# Fitting a nanobody to a pentatricopeptide repeat protein

How does a binder grip a surface where greasy side chains, tyrosine hydroxyls and charges lie side by side? It must cover the hydrophobic patches without leaving polar groups unpartnered. That is the problem posed by the helices and neighbouring loops of this target, the Cucurbita pentatricopeptide repeat-containing protein At1g61870, mitochondrial-like. Every structure and binding outcome here is computed, not measured.

Target sequence: MVSKGVKPNSSSYDAIIHGYGNVGDIELATKVLKSMLEDGHVSPSSRIYYSLIRSMVKEGEFDLALETCREIIKRRWVPPFEAMEGLVRGLVCISKVEEAKEVVEKTKKMLKGPAMDSWGKIEAALSL

Starting nanobody: QVQLVESGGGLVQPGGSLRLSCAASGFTLRNYHNYWVRQAPGKGPEWLSHMSPRGGSTKYTDSVKGRFTISRDNAKNTLYLQMNSLKPDDTAVYYCVALNLNPPPVLYWGQGTQVTVSS

Numbering runs sequentially along each chain rather than following an antibody scheme. Each variant is built on, and compared with, the best design so far, called the reference.

## L107F

The binder's Leu107, in CDR3, rests against target Pro8 and Tyr13. How would binding shift with L107F?

It would probably strengthen. The ring keeps those partners and adds target Ser12 and Ile16, plausibly covering more surface in this setting. This variant becomes the reference.

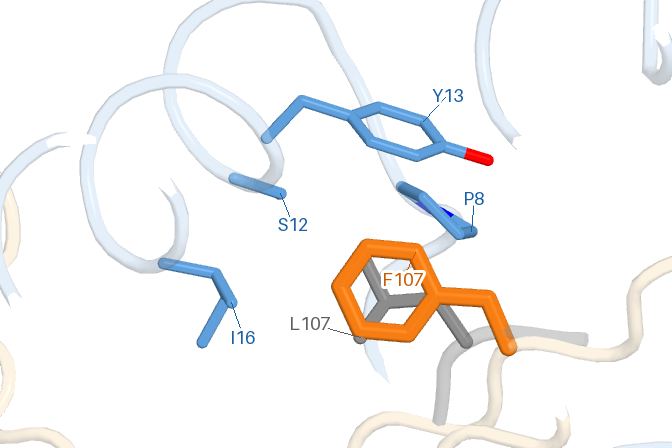
L107F beside target Pro8, Ser12, Tyr13 and Ile16, with the old side chain gray, the new one orange and target residues blue. Here and below, any dashes link polar atoms that lie close in one sampled model; the text follows the consensus of the predictions, so the two can differ.

## K59R+L101V+F107L

Binder Lys59, in CDR2, forms a salt bridge with target Asp25. In CDR3, Leu101 meets target Lys31 and Val32, and Phe107 covers the patch just described. Is K59R+L101V+F107L a neutral change?

No, it is predicted to be severely detrimental, and no reliable pose emerges. Undoing the helpful L107F may contribute, but the substitutions cannot be separated.

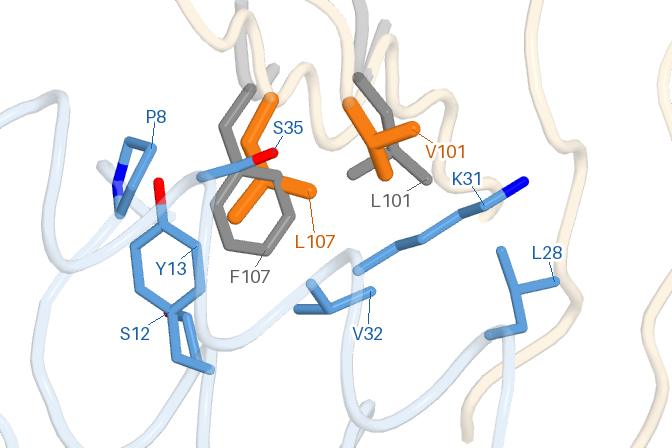
F107L and L101V near target Pro8, Tyr13, Lys31 and Val32.

## V106G

Binder Val106, in CDR3, makes no lasting target contact. Does V106G weaken or strengthen the association?

It strengthens it in the prediction and is carried forward. Glycine makes no steady contact either, but binder His33 gains a hydrogen bond to target Tyr20 and binder Gln111 reaches target Ser3, while binder Pro105 leaves target Ser35. Glycine's flexibility may let the loop settle differently.

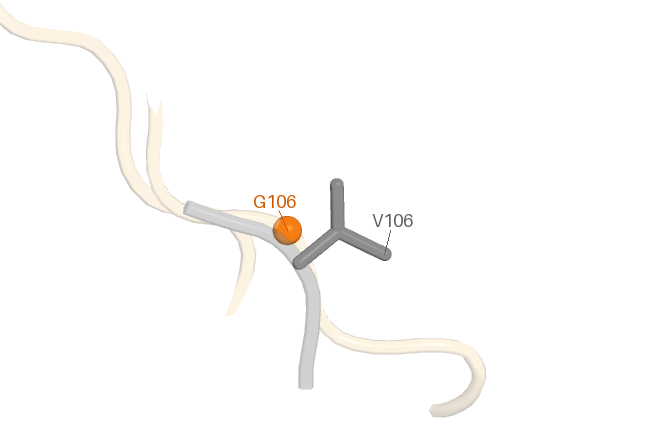
V106G, with no target residue close enough to draw.

## G55S+L99I+F107S

Binder Gly55, in CDR2, has no steady partner. Leu99, in CDR3, touches target Val32, and Phe107 covers target Pro8, Ser12, Tyr13 and Ile16. What consequence does G55S+L99I+F107S have?

Predicted binding becomes much weaker. Ser55 finds no partner, Ile99 moves to target Ile16, and Ser107 only grazes target Pro8 and Tyr13. Binder His33 also loses its hydrogen bond. The ring's packing seems to go uncompensated here, though no single substitution can be blamed.

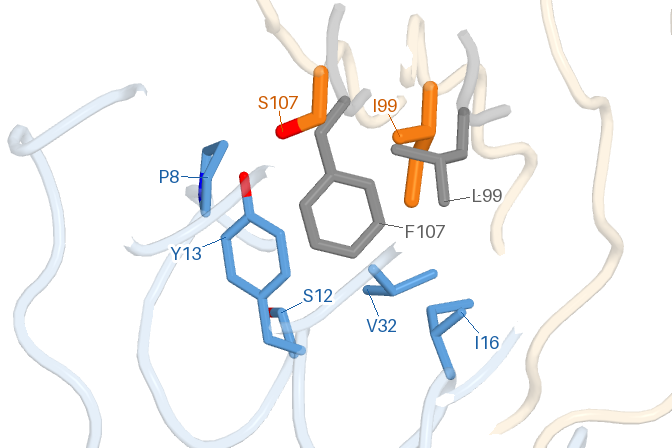
F107S and L99I near target Pro8, Tyr13, Ile16 and Val32.

## Y35A+P103S+F107S

Binder Tyr35, in CDR1, lies against target Ile16 and Tyr20, hydrogen-bonding to the latter. Pro103, in CDR3, has no steady contact, and Phe107 still covers its patch. How would binding shift with Y35A+P103S+F107S?

It would probably strengthen, making this the reference. Ala35 hardly reaches target Tyr20 and Ser103 stays unengaged, but Ser107 now packs against target Tyr13 and hydrogen-bonds to it. The binder's N-terminus also gains contacts with target Met1, Val2 and Lys4. Removing two large rings may permit a different seating, so serine's value appears to depend on its company.

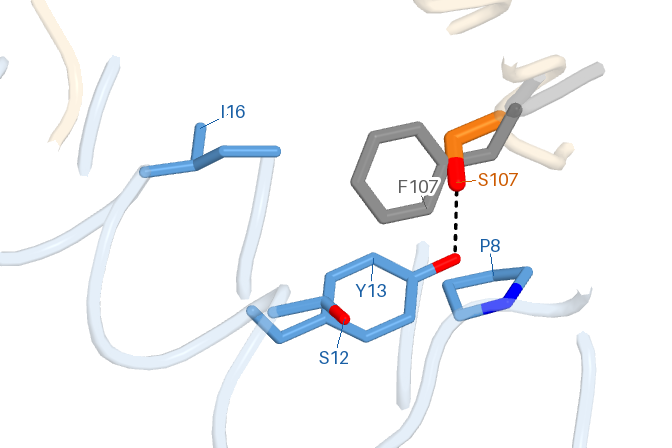
F107S beside target Pro8, Ser12, Tyr13 and Ile16.

## L101W

Binder Leu101 leans on target Lys31 and Val32. Is L101W neutral?

No, it is expected to be detrimental, and leucine stays. Tryptophan adds target Leu28, and the backbone of binder Gly106 gains a hydrogen bond to target Ser35. These gains do not explain the decline; perhaps the double ring is too bulky to sit comfortably.

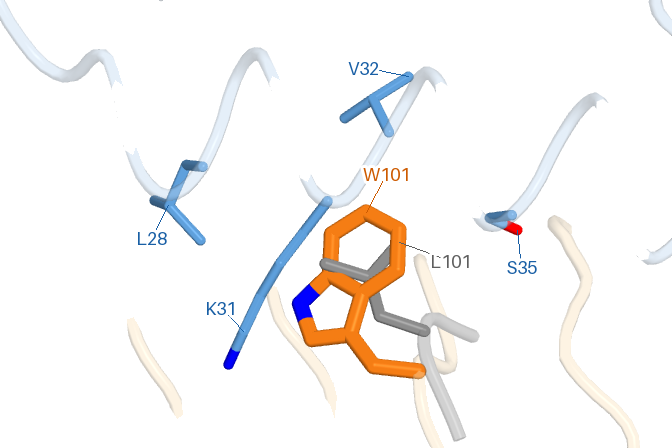
L101W beside target Leu28, Lys31, Val32 and Ser35.

## K59S+L99F+L101R

Binder Lys59 touches target Val23 and pairs with Asp25. Binder Leu99 now lies on target Ile16 and Tyr20, and binder Leu101 on Lys31 and Val32. Does K59S+L99F+L101R weaken or strengthen the association?

It weakens it sharply in the model, leaving no trustworthy pose. Serine cannot form the salt bridge, phenylalanine may crowd the helix, and arginine would bring positive charge near target Lys31. Any of these could matter.

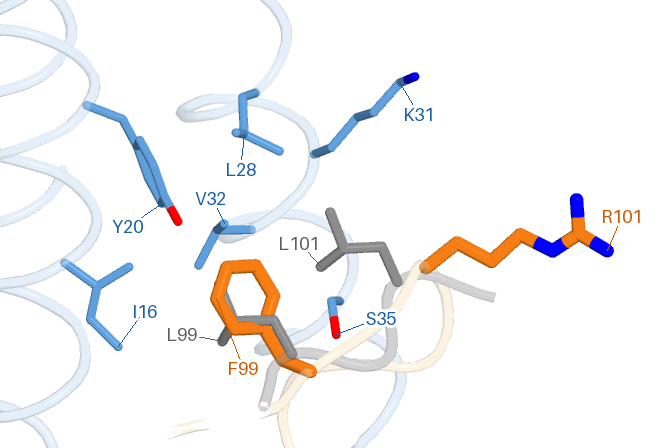
L101R and L99F laid onto the reference pose, near target Ile16, Tyr20, Lys31 and Val32.

## L99N+P105L+S107T

In CDR3, Leu99 covers target Ile16 and Tyr20, Pro105 meets target Ser35, Glu38 and Asp39, and Ser107 bonds to target Tyr13. What consequence does L99N+P105L+S107T have?

Computed binding becomes far weaker, with no dependable pose. Possible causes include a polar amide on a greasy patch, the loss of proline's rigidity, and threonine's extra methyl group.

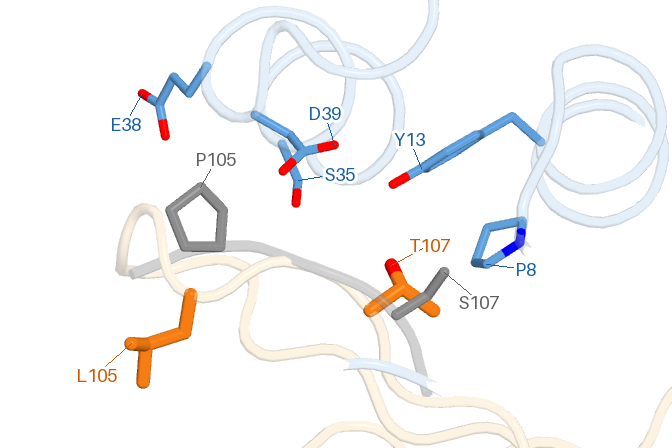
S107T and P105L near target Pro8, Tyr13, Ser35, Glu38 and Asp39.

## K59I+L99M+G106H

Binder Lys59 engages target Val23 and Asp25, binder Leu99 covers Ile16 and Tyr20, and binder Gly106 brushes Tyr13 and Ser35. How would binding shift with K59I+L99M+G106H?

It would likely weaken. Met99 keeps leucine's partners and His106 reaches target Ser35, Glu38 and Asp39. However, Ile59 trades the salt bridge for contact with target Tyr20, and binder His50 loses its hydrogen bond to that tyrosine. The polar losses may outweigh the new packing.

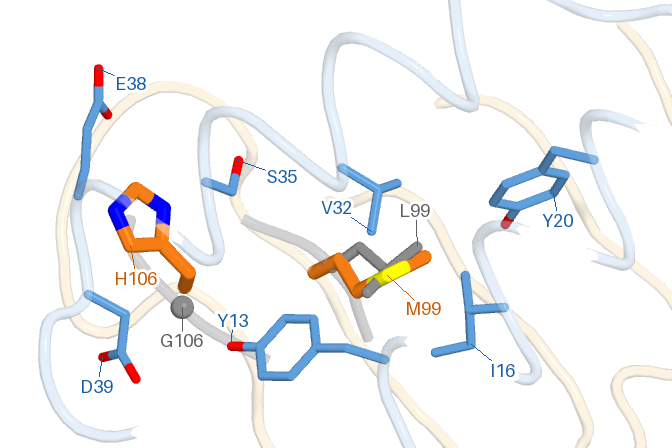
L99M and G106H near target Ile16, Tyr20, Ser35, Glu38 and Asp39.

## S107G

Binder Ser107 touches target Tyr13 and hydrogen-bonds to it. Is S107G neutral?

No, it is predicted to be detrimental. Glycine merely skims target Lys7 and Pro8, and binder Val2 loses its contacts with target Met1 and Val2. Despite some gains elsewhere, this lone substitution suggests that serine's hydroxyl helps position the loop.

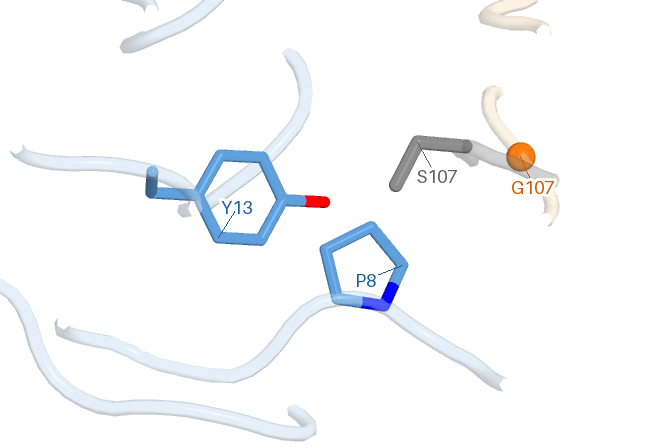
S107G beside target Pro8 and Tyr13.

## Y108F

Binder Tyr108, at the end of CDR3, lies against target Met1. Does Y108F weaken or strengthen the association?

It does neither appreciably in the prediction, so tyrosine stays. Phenylalanine keeps target Met1 and adds Ser3, suggesting that the hydroxyl contributes little.

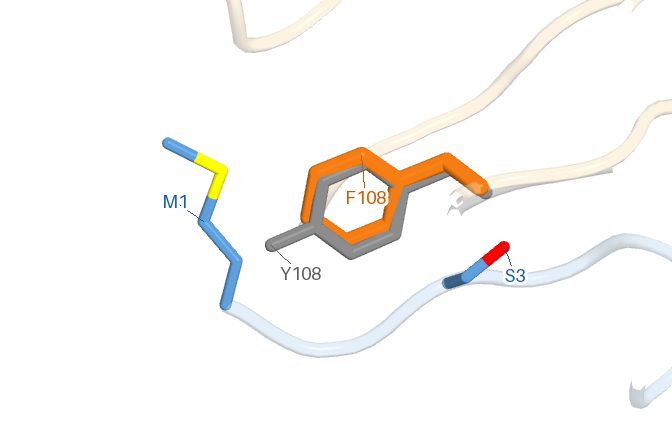
Y108F beside target Met1 and Ser3.

## G26S

Binder Gly26, in CDR1, only just reaches target Met1. What consequence does G26S have?

Essentially none: modelled binding is about the same, and glycine stays. Serine makes no steady contact, as might be expected at the rim of an interface.

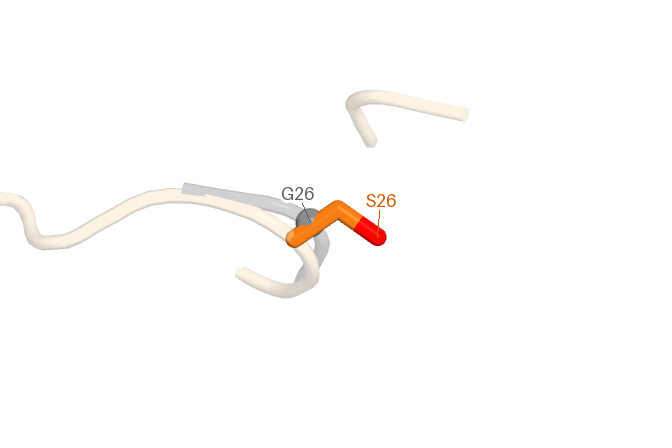
G26S, with no target residue within drawing range.

## L101F

Binder Leu101 still rests on target Lys31 and Val32. How would binding shift with L101F?

It would probably change little, and leucine is retained. Phenylalanine adds target Leu28 and Ser35 without evident benefit. The site seems to tolerate a single ring better than tryptophan's fused pair.

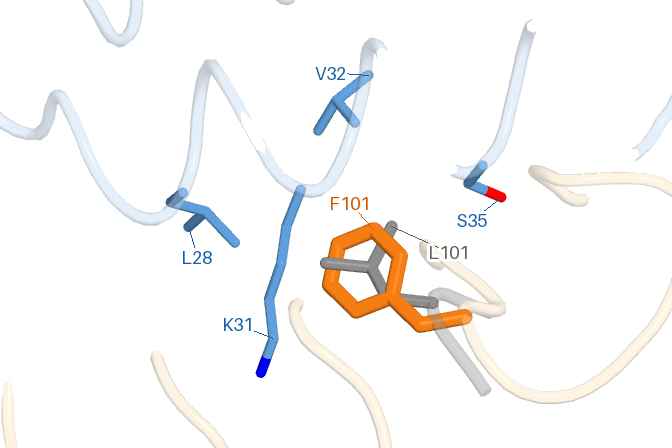
L101F beside target Leu28, Lys31, Val32 and Ser35.

## H33N+L99I+N100L

Binder His33, in CDR1, touches target Leu28. In CDR3, Leu99 covers target Ile16 and Tyr20, and Asn100 has a backbone hydrogen bond to target Ser35. Is H33N+L99I+N100L neutral?

No, it is predicted to be beneficial, and it becomes the reference. Asn33 and Ile99 keep their predecessors' partners, while Leu100 has no steady contact. Binder Leu101 gains target Leu28, and the backbone of binder Gly106 bonds to target Ser35. The loop may fit the helix better, although the credit cannot be divided.

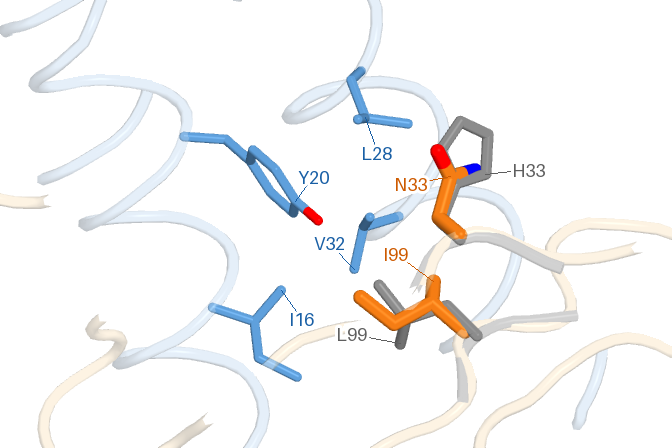
L99I and H33N near target Ile16, Tyr20, Leu28 and Val32.

## N34R+L101V+P104F

Binder Asn34, in CDR1, and Pro104, in CDR3, have no steady partners. Binder Leu101 spans target Leu28, Lys31 and Val32, and its backbone bonds to target Ser35. Does N34R+L101V+P104F weaken or strengthen the association?

It is expected to weaken it greatly. Arg34 grazes target Tyr20 and Phe104 meets target Asp39, but Val101 keeps only target Lys31. Binder Val2, Trp47 and Lys59 also lose contacts. Valine may be too short for this patch, though it is never tested alone.

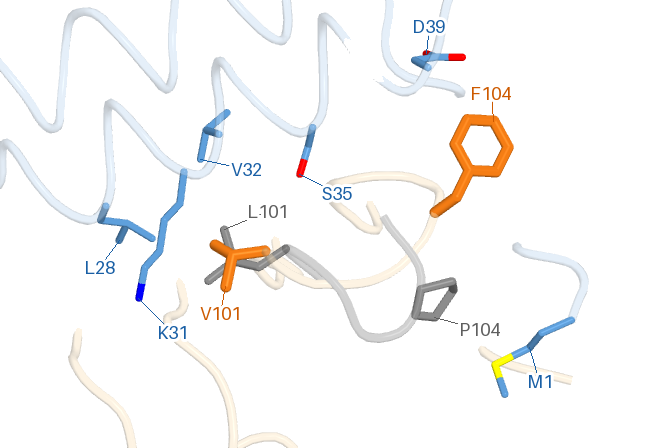
L101V and P104F near target Leu28, Lys31, Val32, Ser35 and Asp39.

## S107F

Binder Ser107 lies against target Tyr13, with side-chain and backbone hydrogen bonding. What consequence does S107F have?

Predicted binding becomes much weaker. The ring touches target Pro8, Tyr13, Ile16 and Val32, but the hydrogen bonding disappears, as do binder Val2's backbone bonds to target Val2 and Lys4. Phenylalanine improves on leucine in the starting design, yet it apparently disrupts the arrangement that has since formed around serine.

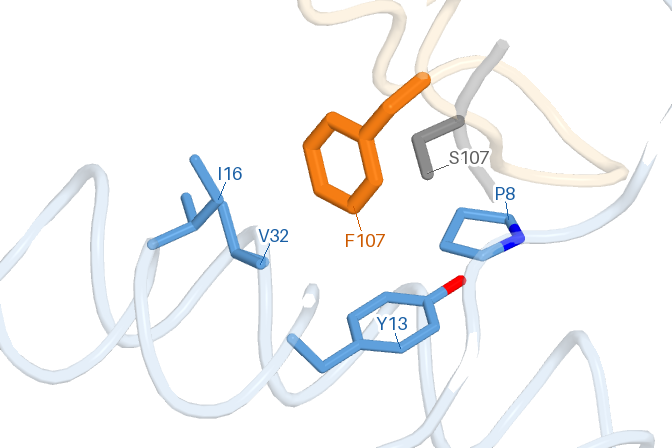
S107F beside target Pro8, Tyr13, Ile16 and Val32.

## The resulting design

The best design is the H33N+L99I+N100L variant, which differs from the start by H33N+Y35A+L99I+N100L+P103S+V106G+L107S. Its predicted binding is far better than the starting nanobody's, and its interface is modelled with confidence.

Final nanobody: QVQLVESGGGLVQPGGSLRLSCAASGFTLRNYNNAWVRQAPGKGPEWLSHMSPRGGSTKYTDSVKGRFTISRDNAKNTLYLQMNSLKPDDTAVYYCVAILLNSPPGSYWGQGTQVTVSS

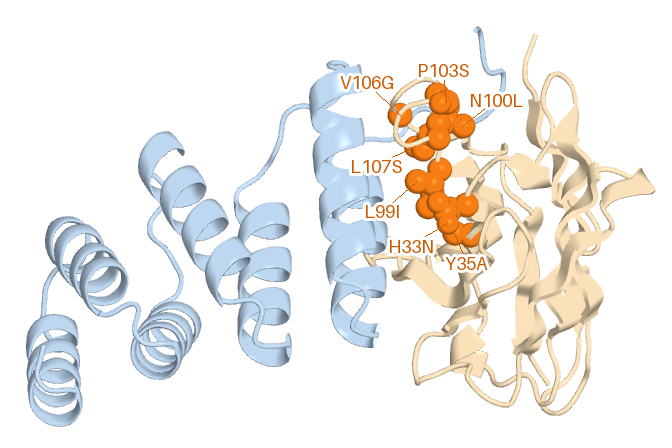
The final complex, with the target pale blue, the binder pale orange and side chains that differ from the start as orange spheres.

## What this target wants

The predictions favor hydrophobic cover for the helices. Binder Trp47 and Ile99 lie over target Ile16 and Tyr20, with binder His50 supplying a hydrogen bond to the tyrosine. Target Leu28, Lys31 and Val32 suit leucine or phenylalanine at binder position 101. Binder Pro105 meets target Ser35, Glu38 and Asp39, and binder Lys59 lies by Val23 and Asp25. Every variant replacing either residue fares worse, though always alongside other substitutions.

They also favor a precise polar fit: flexible glycine at binder position 106, its backbone bonding to target Ser35, and serine at 107 bonding to target Tyr13. The framework completes the interface, as binder Val2 and Gly110 pair with the backbone of the target's N-terminal segment and binder Trp109 covers target Val6, Pro8, Ser12 and Ile16.

In this arrangement, the predictions argue against tryptophan at 101, against glycine or phenylalanine at 107 and, less certainly, against valine or arginine at 101. Added bulk and extra contacts do not reliably improve computed binding, especially when they cost hydrogen bonds.